# Fitting an antibody to a molybdopterin synthase subunit

How does an antibody grip a surface where acidic side chains sit beside an exposed tryptophan, an arginine and a tyrosine? Charged groups need partners to replace the water they lose, while aromatic rings need close-fitting cover. That is the problem posed by a largely helical site on the bacterial molybdopterin synthase sulfur carrier subunit.

Target sequence: MGPAPTITIHVPGPLRTYCAGAAQLSISAHTVRAALEDLEWSQSALYRNVCDETGTLRRHLNVFVNADNVRDLDGIDTTLTPGDVLTILPAVSGG

Starting antibody variable domains: VH: QVQLVQSGAEVKKPGASVKVSCKASGYTFTDKGMHWVRQAPGQGLEWMGYIRPTSGTAKYNEKFRGKATMTSDTSASTAYMELSSLRSDDTAVYYCARDGGGLGYFLYWGQGTTVTVSS VL: DIVMTQSPSTLSASVGDRVTITCKASQDLLLLLAWYQQKPGKAPKLLISDAKKLQSGVPSRFSGSGSGTEFTLTISSLQPDDFATYFCQQNFQGPITFGQGTKLEIK

Folding the sequences together gives this model.
Amino acid sequence: MGPAPTITIHVPGPLRTYCAGAAQLSISAHTVRAALEDLEWSQSALYRNVCDETGTLRRHLNVFVNADNVRDLDGIDTTLTPGDVLTILPAVSGG
Amino acid sequence: QVQLVQSGAEVKKPGASVKVSCKASGYTFTDKGMHWVRQAPGQGLEWMGYIRPTSGTAKYNEKFRGKATMTSDTSASTAYMELSSLRSDDTAVYYCARDGGGLGYFLYWGQGTTVTVSS
Amino acid sequence: DIVMTQSPSTLSASVGDRVTITCKASQDLLLLLAWYQQKPGKAPKLLISDAKKLQSGVPSRFSGSGSGTEFTLTISSLQPDDFATYFCQQNFQGPITFGQGTKLEIK
């Protein structure tokens, strides 16, 4: 497996307070799971609002890889490629 | 009961390298990342980085990138931190530490490994 | 990097005193701050997480307060066992950073 691809995480407005107001984060990870695991230490406040204590995405959130909801793919084991965009959206408010 | 046991003290000459071990017990080693924290004599605590045993992925404080290399051996439930090109200002106590439940606070610490670098 | 500044650097007090140590952050941490106690030759011991949550086994004379950029560790009635150095630590954003420490000396 080659080096981890650099991807962008788009943070929805209601969650930006948990990453010091940032709308986007840049991270290198091979899968959605690895990206979230990096957030656990790099953006701990955001991570706690995206995942529960088991590392499972909270049910009120959707995560997209580009245009595809990961729930329609391989979930958090969905593979990432360079330039992919992870978008975190509230299920009820973001669409 | 979670326990982190580190390798013994090391005395090294400038230019050498050292590999500190941290053997974990009392939990499933691959469930949590292992962090390394250094403390120079009479100084405060500095976070050096972590290793995630599941993937072997390490993340470093930029200050220590190129100085420290963090690895793990899941079959031995052991994390390692290697320091290269040692200098006298690398003299410090090096701790391994694990969080207490994914909250990013270190409830569990190794006993510390003193590395002394002198010519 | 988030800079954590503790005050005072050294504090001398008598058994029974109420002591207060302050930690200031260079940016808003919400509640993501911890306090540690460290005795000579020993690893740090976690006292308080999430600014105010007392860890199991830590005496109730220890308490934490504050949010945002200013946090306080209080020892309500100082005991001989409390002679140590105290550190604050943020985990709001990587890299994880610690305050420079406050040495508590008991008269």
């Amino acid at each position: 497996m080659g080096p981890a691809p650099t991807i962008t995480i788009h943070v929805p407005g209601p969650l930006r307070t948990y990453c010091a107001g940032a709308a986007q984060l840049s991270i290198s990870a091979h899968t959605v799971r690895a990206a979230l695991e990096d957030l656990e230490w790099s953006q701990s406040a955001l991570y706690r609002n995206v995942c529960d204590e088991t590392g499972t995405l909270r049910r009120h959130l959707n995560v997209f890889v580009n245009a595809d909801n990961v729930r329609d793919l391989d979930g958090i084991d969905t593979t990432l490629t360079p330039g992919d965009v992870l978008t975190i959206l509230p299920a009820v408010s973001g669409g | 009961q979670v326990q982190l046991v580190q390798s013994g003290a090391e005395v090294k000459k400038p230019g050498a390298s050292v590999k500190v071990s941290c053997k974990a017990s009392g939990y499933t080693f691959t469930d949590k990342g292992m962090h390394w924290v250094r403390q120079a004599p009479g100084q405060g605590l500095e976070w050096m980085g972590y290793i995630r045993p599941t993937s072997g992925t390490a993340k470093y404080n930029e200050k220590f990138r190129g100085k420290a290399t963090m690895t793990s051996d899941t079959s031995a439930s052991t994390a390692y931190m290697e320091l290269s090109s040692l200098r006298s200002d690398d003299t410090a106590v090096y701790y391994c530490a694990r969080d207490g439940g994914g909250l990013g606070y270190f409830l569990y610490w190794g006993q510390g490994t003193t590395v002394t670098v002198s010519s | 990097d988030i800079v954590m500044t503790q005050s005072p650097s050294t504090l001398s007090a008598s058994v029974g005193d109420r002591v207060t140590i302050t930690c200031k952050a260079s940016q808003d941490l919400l509640l993501l701050l911890a306090w540690y106690q460290q005795k000579p030759g020993k690893a740090p011991k976690l006292l308080i997480s999430d600014a105010k949550k007392l860890q199991s086994g830590v005496p109730s004379r220890f308490s934490g307060s504050g949010s945002g950029t200013e946090f306080t560790l209080t020892i309500s009635s100082l005991q001989p066992d409390d002679f140590a150095t105290y550190f604050c630590q943020q985990n709001f954003q990587g890299p994880i950073t610690f305050g420079q420490g406050t040495k508590l000396e008991i008269k």

Nothing here is measured in a lab: every structure and outcome is a computer prediction. Numbering runs sequentially along each chain, without an antibody numbering scheme.

Initially, the heavy chain covers target Trp41 and pairs with Glu37, Asp38 and Glu40, while the light chain meets the target around Tyr18 and from Ser42 to Arg48. Each design mutates the working design, the best so far, and is compared with it.

## Heavy-chain arginine 52 to lysine; light-chain glycine 94 to leucine

Arg52 forms salt bridges with target Glu37 and Glu40, and Gly94 hydrogen-bonds to target Ser42, backbone to backbone. Predicted affinity decreases sharply, and no reliable binding arrangement emerges. Either lysine's poorer hydrogen bonding or leucine's bulk could be responsible.

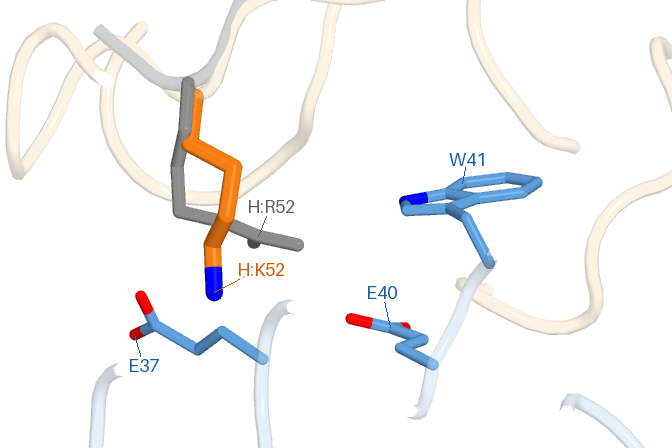
Heavy-chain arginine 52 to lysine, with the old side chain gray, the new one orange, and target Glu37, Glu40 and Trp41 blue. These views use one predicted model apiece and draw its polar contacts as dashes; the text follows the consensus of the predictions, so the two can differ.

## Light-chain phenylalanine 92 to glutamine

Phe92, in the third light-chain binding loop, rests against target Tyr18, Cys19, Ala20 and Ala45. This mutation is predicted to destabilize the complex severely, leaving the antibody's placement uncertain. A flexible, polar amide probably cannot replace the ring on this hydrophobic patch.

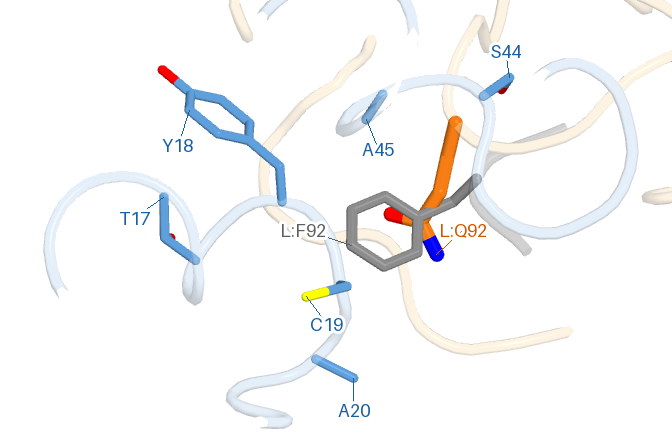
Light-chain phenylalanine 92 to glutamine, beside target Tyr18 and Ala45.

## Light-chain asparagine 91 to tyrosine, phenylalanine 92 to isoleucine and glycine 94 to threonine

Asn91 grazes target Ser44 and Ala45, next to the Phe92 ring and near Gly94's backbone bond. Predicted affinity falls steeply. No convincing complex forms, perhaps because the reshaped loop no longer fits.

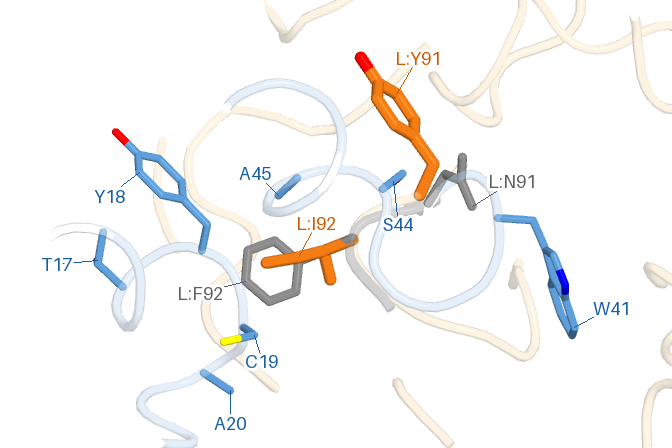
Light-chain phenylalanine 92 to isoleucine and asparagine 91 to tyrosine, near target Tyr18 and Ser44.

## Light-chain leucine 30 to valine, phenylalanine 92 to serine and glycine 94 to aspartate

Leu30 and Phe92 both touch target Tyr18, while Gly94 meets target Ser42. The mutations are predicted to destabilize the complex greatly, and its geometry becomes unreliable. The smaller side chains at 30 and 92 may leave Tyr18 uncovered.

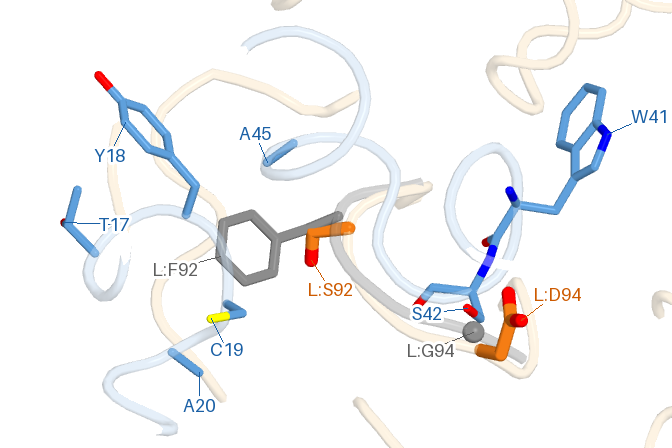
Light-chain phenylalanine 92 to serine and glycine 94 to aspartate, near target Tyr18 and Ser42.

## Light-chain leucine 30 to serine, asparagine 91 to histidine and phenylalanine 92 to isoleucine

The original residues line the target patch around Tyr18 and Ala45. A large decrease in predicted affinity follows, with no dependable structure. Isoleucine is hydrophobic but lacks a flat face, which may contribute.

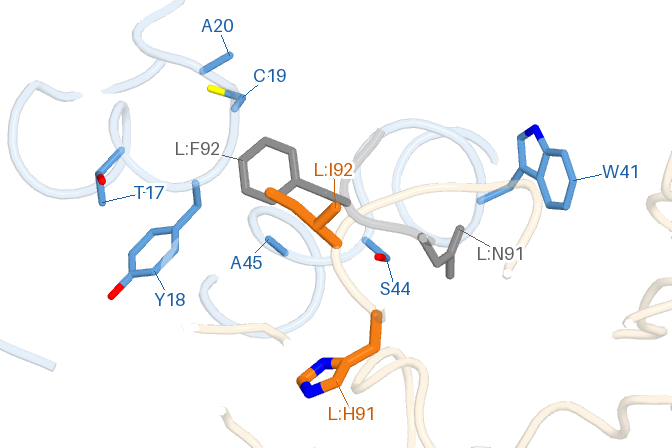
Light-chain phenylalanine 92 to isoleucine and asparagine 91 to histidine, near target Tyr18 and Ala45.

## Light-chain leucine 32 to tryptophan and phenylalanine 92 to valine

Leu32 lies against target Arg48 and shares target Ala45 with Phe92. Predicted affinity drops sharply, and the antibody cannot be placed with confidence. A ring at 32 apparently does not make up for the one removed at 92. The starting antibody remains the working design.

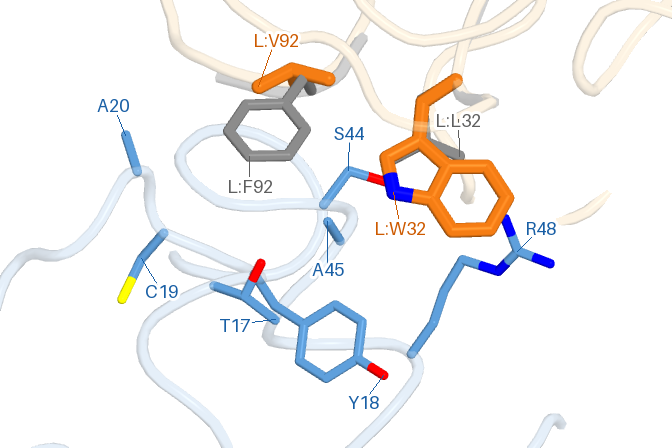
Light-chain phenylalanine 92 to valine and leucine 32 to tryptophan, near target Tyr18, Ala45 and Arg48.

## Heavy-chain glycine 101 to arginine, glycine 102 to proline and leucine 103 to glycine

In the third heavy-chain loop, Gly101 has no consistent target contact, while Gly102 and Leu103 skim target Glu40 and Arg48, respectively. Predicted affinity increases, making this the working design.

Arg101 forms a salt bridge with target Glu53, Pro102 nestles against target Glu40, Tyr47 and Glu53, and Gly103 makes only glancing contact. Charge pairing and a stiffer loop may both help, though no single mutation can be credited.

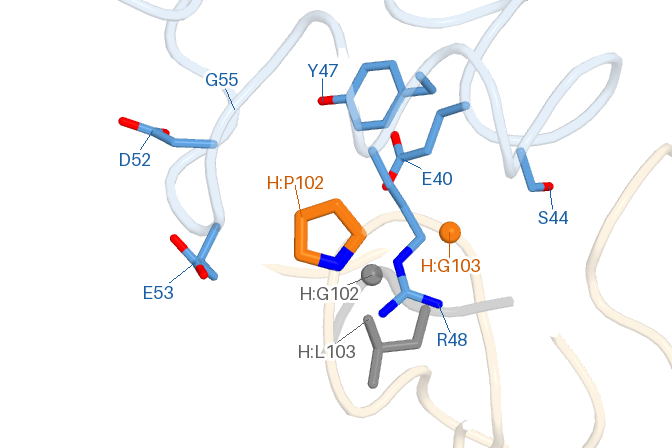
Heavy-chain glycine 102 to proline and leucine 103 to glycine, near target Glu40, Tyr47 and Glu53.

## Heavy-chain tyrosine 50 to methionine; light-chain aspartate 50 to glutamine

Tyr50 covers target Trp41, and Asp50 pairs with target Arg48. The combination is predicted to destabilize the complex. Met50 hardly reaches Trp41, and Gln50 has no lasting partner. Other residues pick up contacts with Arg48, but these apparently cannot replace the ring packing and salt bridge.

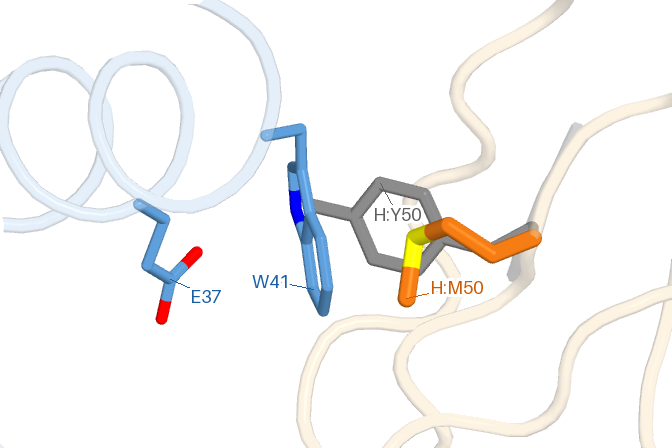
Heavy-chain tyrosine 50 to methionine, beside target Glu37 and Trp41.

## Heavy-chain proline 102 to lysine; light-chain phenylalanine 92 to tyrosine

Pro102 sits against target Glu40, Tyr47 and Glu53, and Phe92 against target Tyr18, Ala20 and Ala45. Predicted affinity decreases. Tyr92 adds hydrogen bonds to the target backbone at Thr17 and Ala20, but Lys102 makes little contact, and light-chain Asp50 loses its bridge to target Arg48. The losses seem to outweigh the gains.

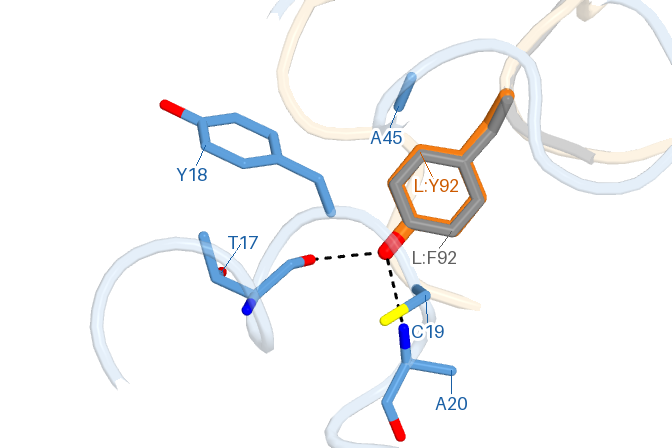
Light-chain phenylalanine 92 to tyrosine, beside target Thr17, Tyr18 and Ala20.

## Heavy-chain lysine 32 to arginine and glycine 100 to isoleucine

Neither original residue holds a contact with the target. Together, the mutations are predicted to stabilize the complex, and both are carried forward.

Arg32 forms a salt bridge with target Glu40, and heavy-chain Arg101 switches its own bridge there from target Glu53. Better charge pairing is a plausible cause. Ile100 makes no regular target contact, although it might restrain the loop.

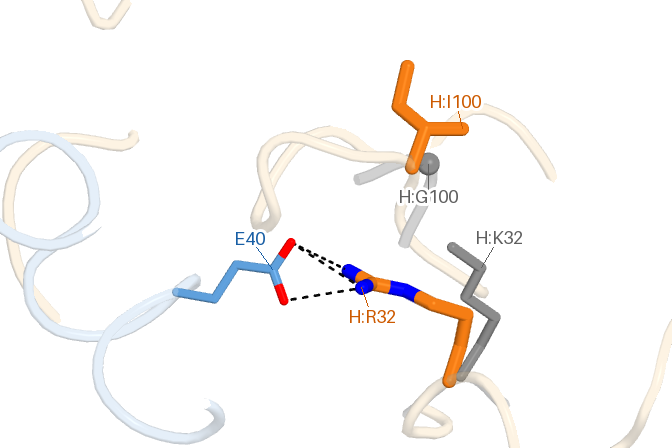
Heavy-chain lysine 32 to arginine and glycine 100 to isoleucine, with target Glu40.

## Heavy-chain proline 102 to glycine and glycine 104 to alanine; light-chain glycine 94 to glutamate

Pro102 now leans on target Arg48, Gly104 has no stable partner, and Gly94 bonds to target Ser42. Predicted affinity decreases greatly, with no trustworthy structure to inspect. A looser heavy-chain loop or crowding at light-chain 94 could explain it.

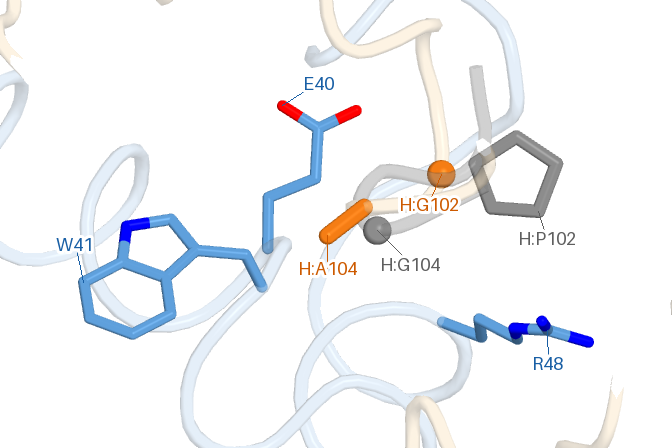
Heavy-chain proline 102 to glycine and glycine 104 to alanine, near target Glu40 and Arg48.

## Heavy-chain tyrosine 50 to phenylalanine and arginine 52 to lysine; light-chain aspartate 50 to glutamine

These residues contact target Trp41, Glu37 and Arg48, respectively. The set is predicted to destabilize the complex strongly. Phe50 still covers Trp41, but Gln50 loses Arg48, and Lys52 moves to target Glu40, which loses its bridges to heavy-chain Arg32 and Arg101. The disrupted charge network is the likely cost.

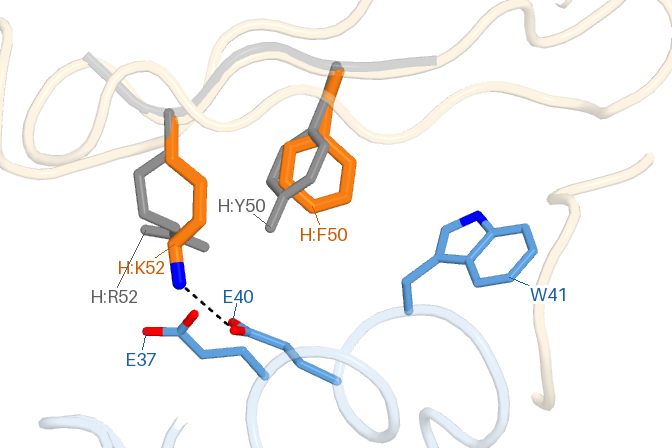
Heavy-chain arginine 52 to lysine and tyrosine 50 to phenylalanine, near target Glu37, Glu40 and Trp41.

## Heavy-chain glycine 104 to asparagine

Gly104 offers the target no persistent contact. With asparagine, predicted affinity increases, and the mutation joins the working design.

Asn104 hydrogen-bonds to target Glu40. Nearby, heavy-chain Arg101 gains a hydrogen bond to target Tyr47, and both it and Pro102 settle against target Glu53. The amide probably helps satisfy the carboxylate while seating the loop better.

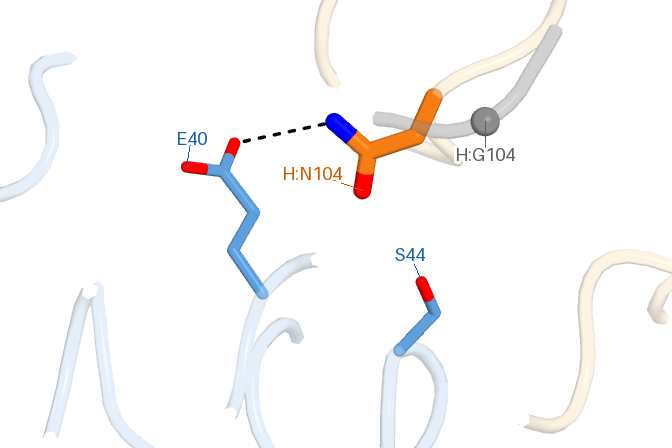
Heavy-chain glycine 104 to asparagine, beside target Glu40 and Ser44.

## Heavy-chain proline 102 to arginine

Pro102 fits against target Arg48 and Glu53. Replacing it brings a steep decrease in predicted affinity. Arg102 pairs with Glu53 but approaches the positive target residues Arg48 and Arg58, and heavy-chain Arg32 loses its bridge to target Glu40. Repulsion and lost rigidity may outweigh the new salt bridge.

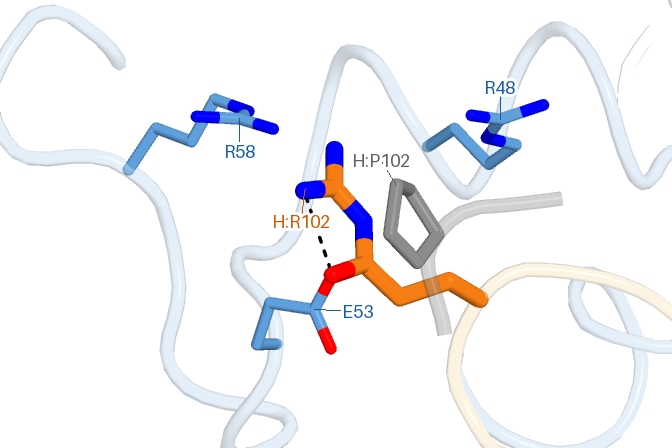
Heavy-chain proline 102 to arginine, with target Arg48, Glu53 and Arg58.

## Light-chain phenylalanine 92 to tryptophan

Phe92 covers target Tyr18, Cys19, Ala20 and Ala45. The larger ring is predicted to destabilize the complex markedly. Trp92 keeps the backbone hydrogen bonds but trades Cys19 and Ala20 for target Thr17, suggesting that this patch selects for shape as well as hydrophobicity.

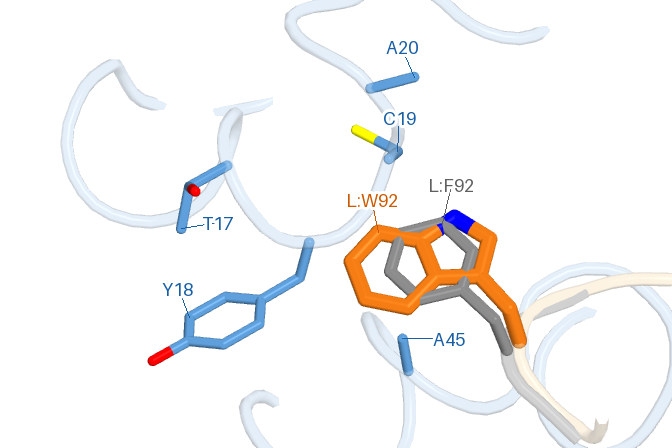
Light-chain phenylalanine 92 to tryptophan, beside target Thr17, Tyr18, Cys19 and Ala20.

## Light-chain glycine 94 to glutamine

Gly94's backbone now bonds to those of target Trp41 and Ser42. Predicted affinity falls sharply. Gln94 adds packing against both, yet heavy-chain Arg52 loses its bonds to target Glu40 and the Glu37 backbone. A side chain here may nudge the interface out of alignment, consistent with the earlier designs that replace this glycine.

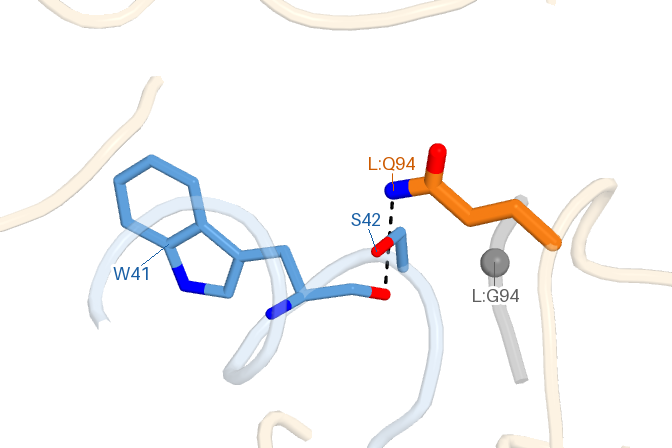
Light-chain glycine 94 to glutamine, beside target Trp41 and Ser42.

## Heavy-chain lysine 59 to asparagine and proline 102 to glutamine; light-chain leucine 30 to tyrosine

Lys59 pairs with target Asp38 and touches Trp41, Pro102 meets target Arg48 and Glu53, and Leu30 touches target Tyr18. The mutations are predicted to destabilize the complex severely.

Tyr30 gains a hydrogen bond to target Thr17, but Asn59 offers Asp38 only a hydrogen bond, and Gln102 loses Arg48. Heavy-chain Arg52 and Arg101 also lose their bridges to target Glu40, so weaker charge pairing probably contributes.

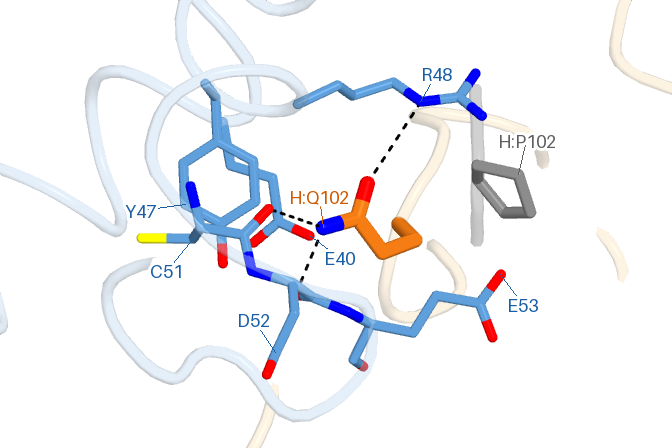
Heavy-chain proline 102 to glutamine, near target Glu40, Arg48 and Glu53.

## What this target wants

The best design combines six heavy-chain mutations, giving Arg32, Ile100, Arg101, Pro102, Gly103 and Asn104, with the original light chain. Its predicted affinity is far higher than at the start, and its interface is modelled with confidence.

Final sequences: VH: QVQLVQSGAEVKKPGASVKVSCKASGYTFTDRGMHWVRQAPGQGLEWMGYIRPTSGTAKYNEKFRGKATMTSDTSASTAYMELSSLRSDDTAVYYCARDIRPGNYFLYWGQGTTVTVSS VL: DIVMTQSPSTLSASVGDRVTITCKASQDLLLLLAWYQQKPGKAPKLLISDAKKLQSGVPSRFSGSGSGTEFTLTISSLQPDDFATYFCQQNFQGPITFGQGTKLEIK

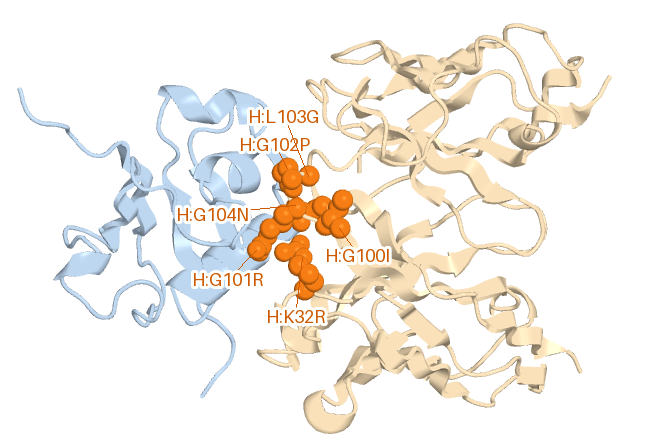
The final complex, with the target pale blue, the antibody pale orange and the mutated side chains as orange spheres.

The predictions favor positive charges and hydrogen-bond donors facing the target's acids: heavy-chain Arg32, Arg52, Arg101 and Asn104 around Glu40, with Arg52 also serving Glu37 and Lys59 serving Asp38. Target Arg48 appears to suit an acid at light-chain 50 and a compact proline at heavy-chain 102.

They also favor an aromatic ring at heavy-chain 50 against target Trp41, phenylalanine at light-chain 92 on the Tyr18 patch, and glycine at light-chain 94 where the backbones meet. Single mutations directly support Phe92, Gly94, Pro102 and Asn104; the other preferences rest on contacts and combined changes.

The predictions argue against a polar or oversized replacement at light-chain 92, a side chain at light-chain 94, and a long positive residue at heavy-chain 102. On this site, a new contact seems to be worth little when it disturbs the fit around it.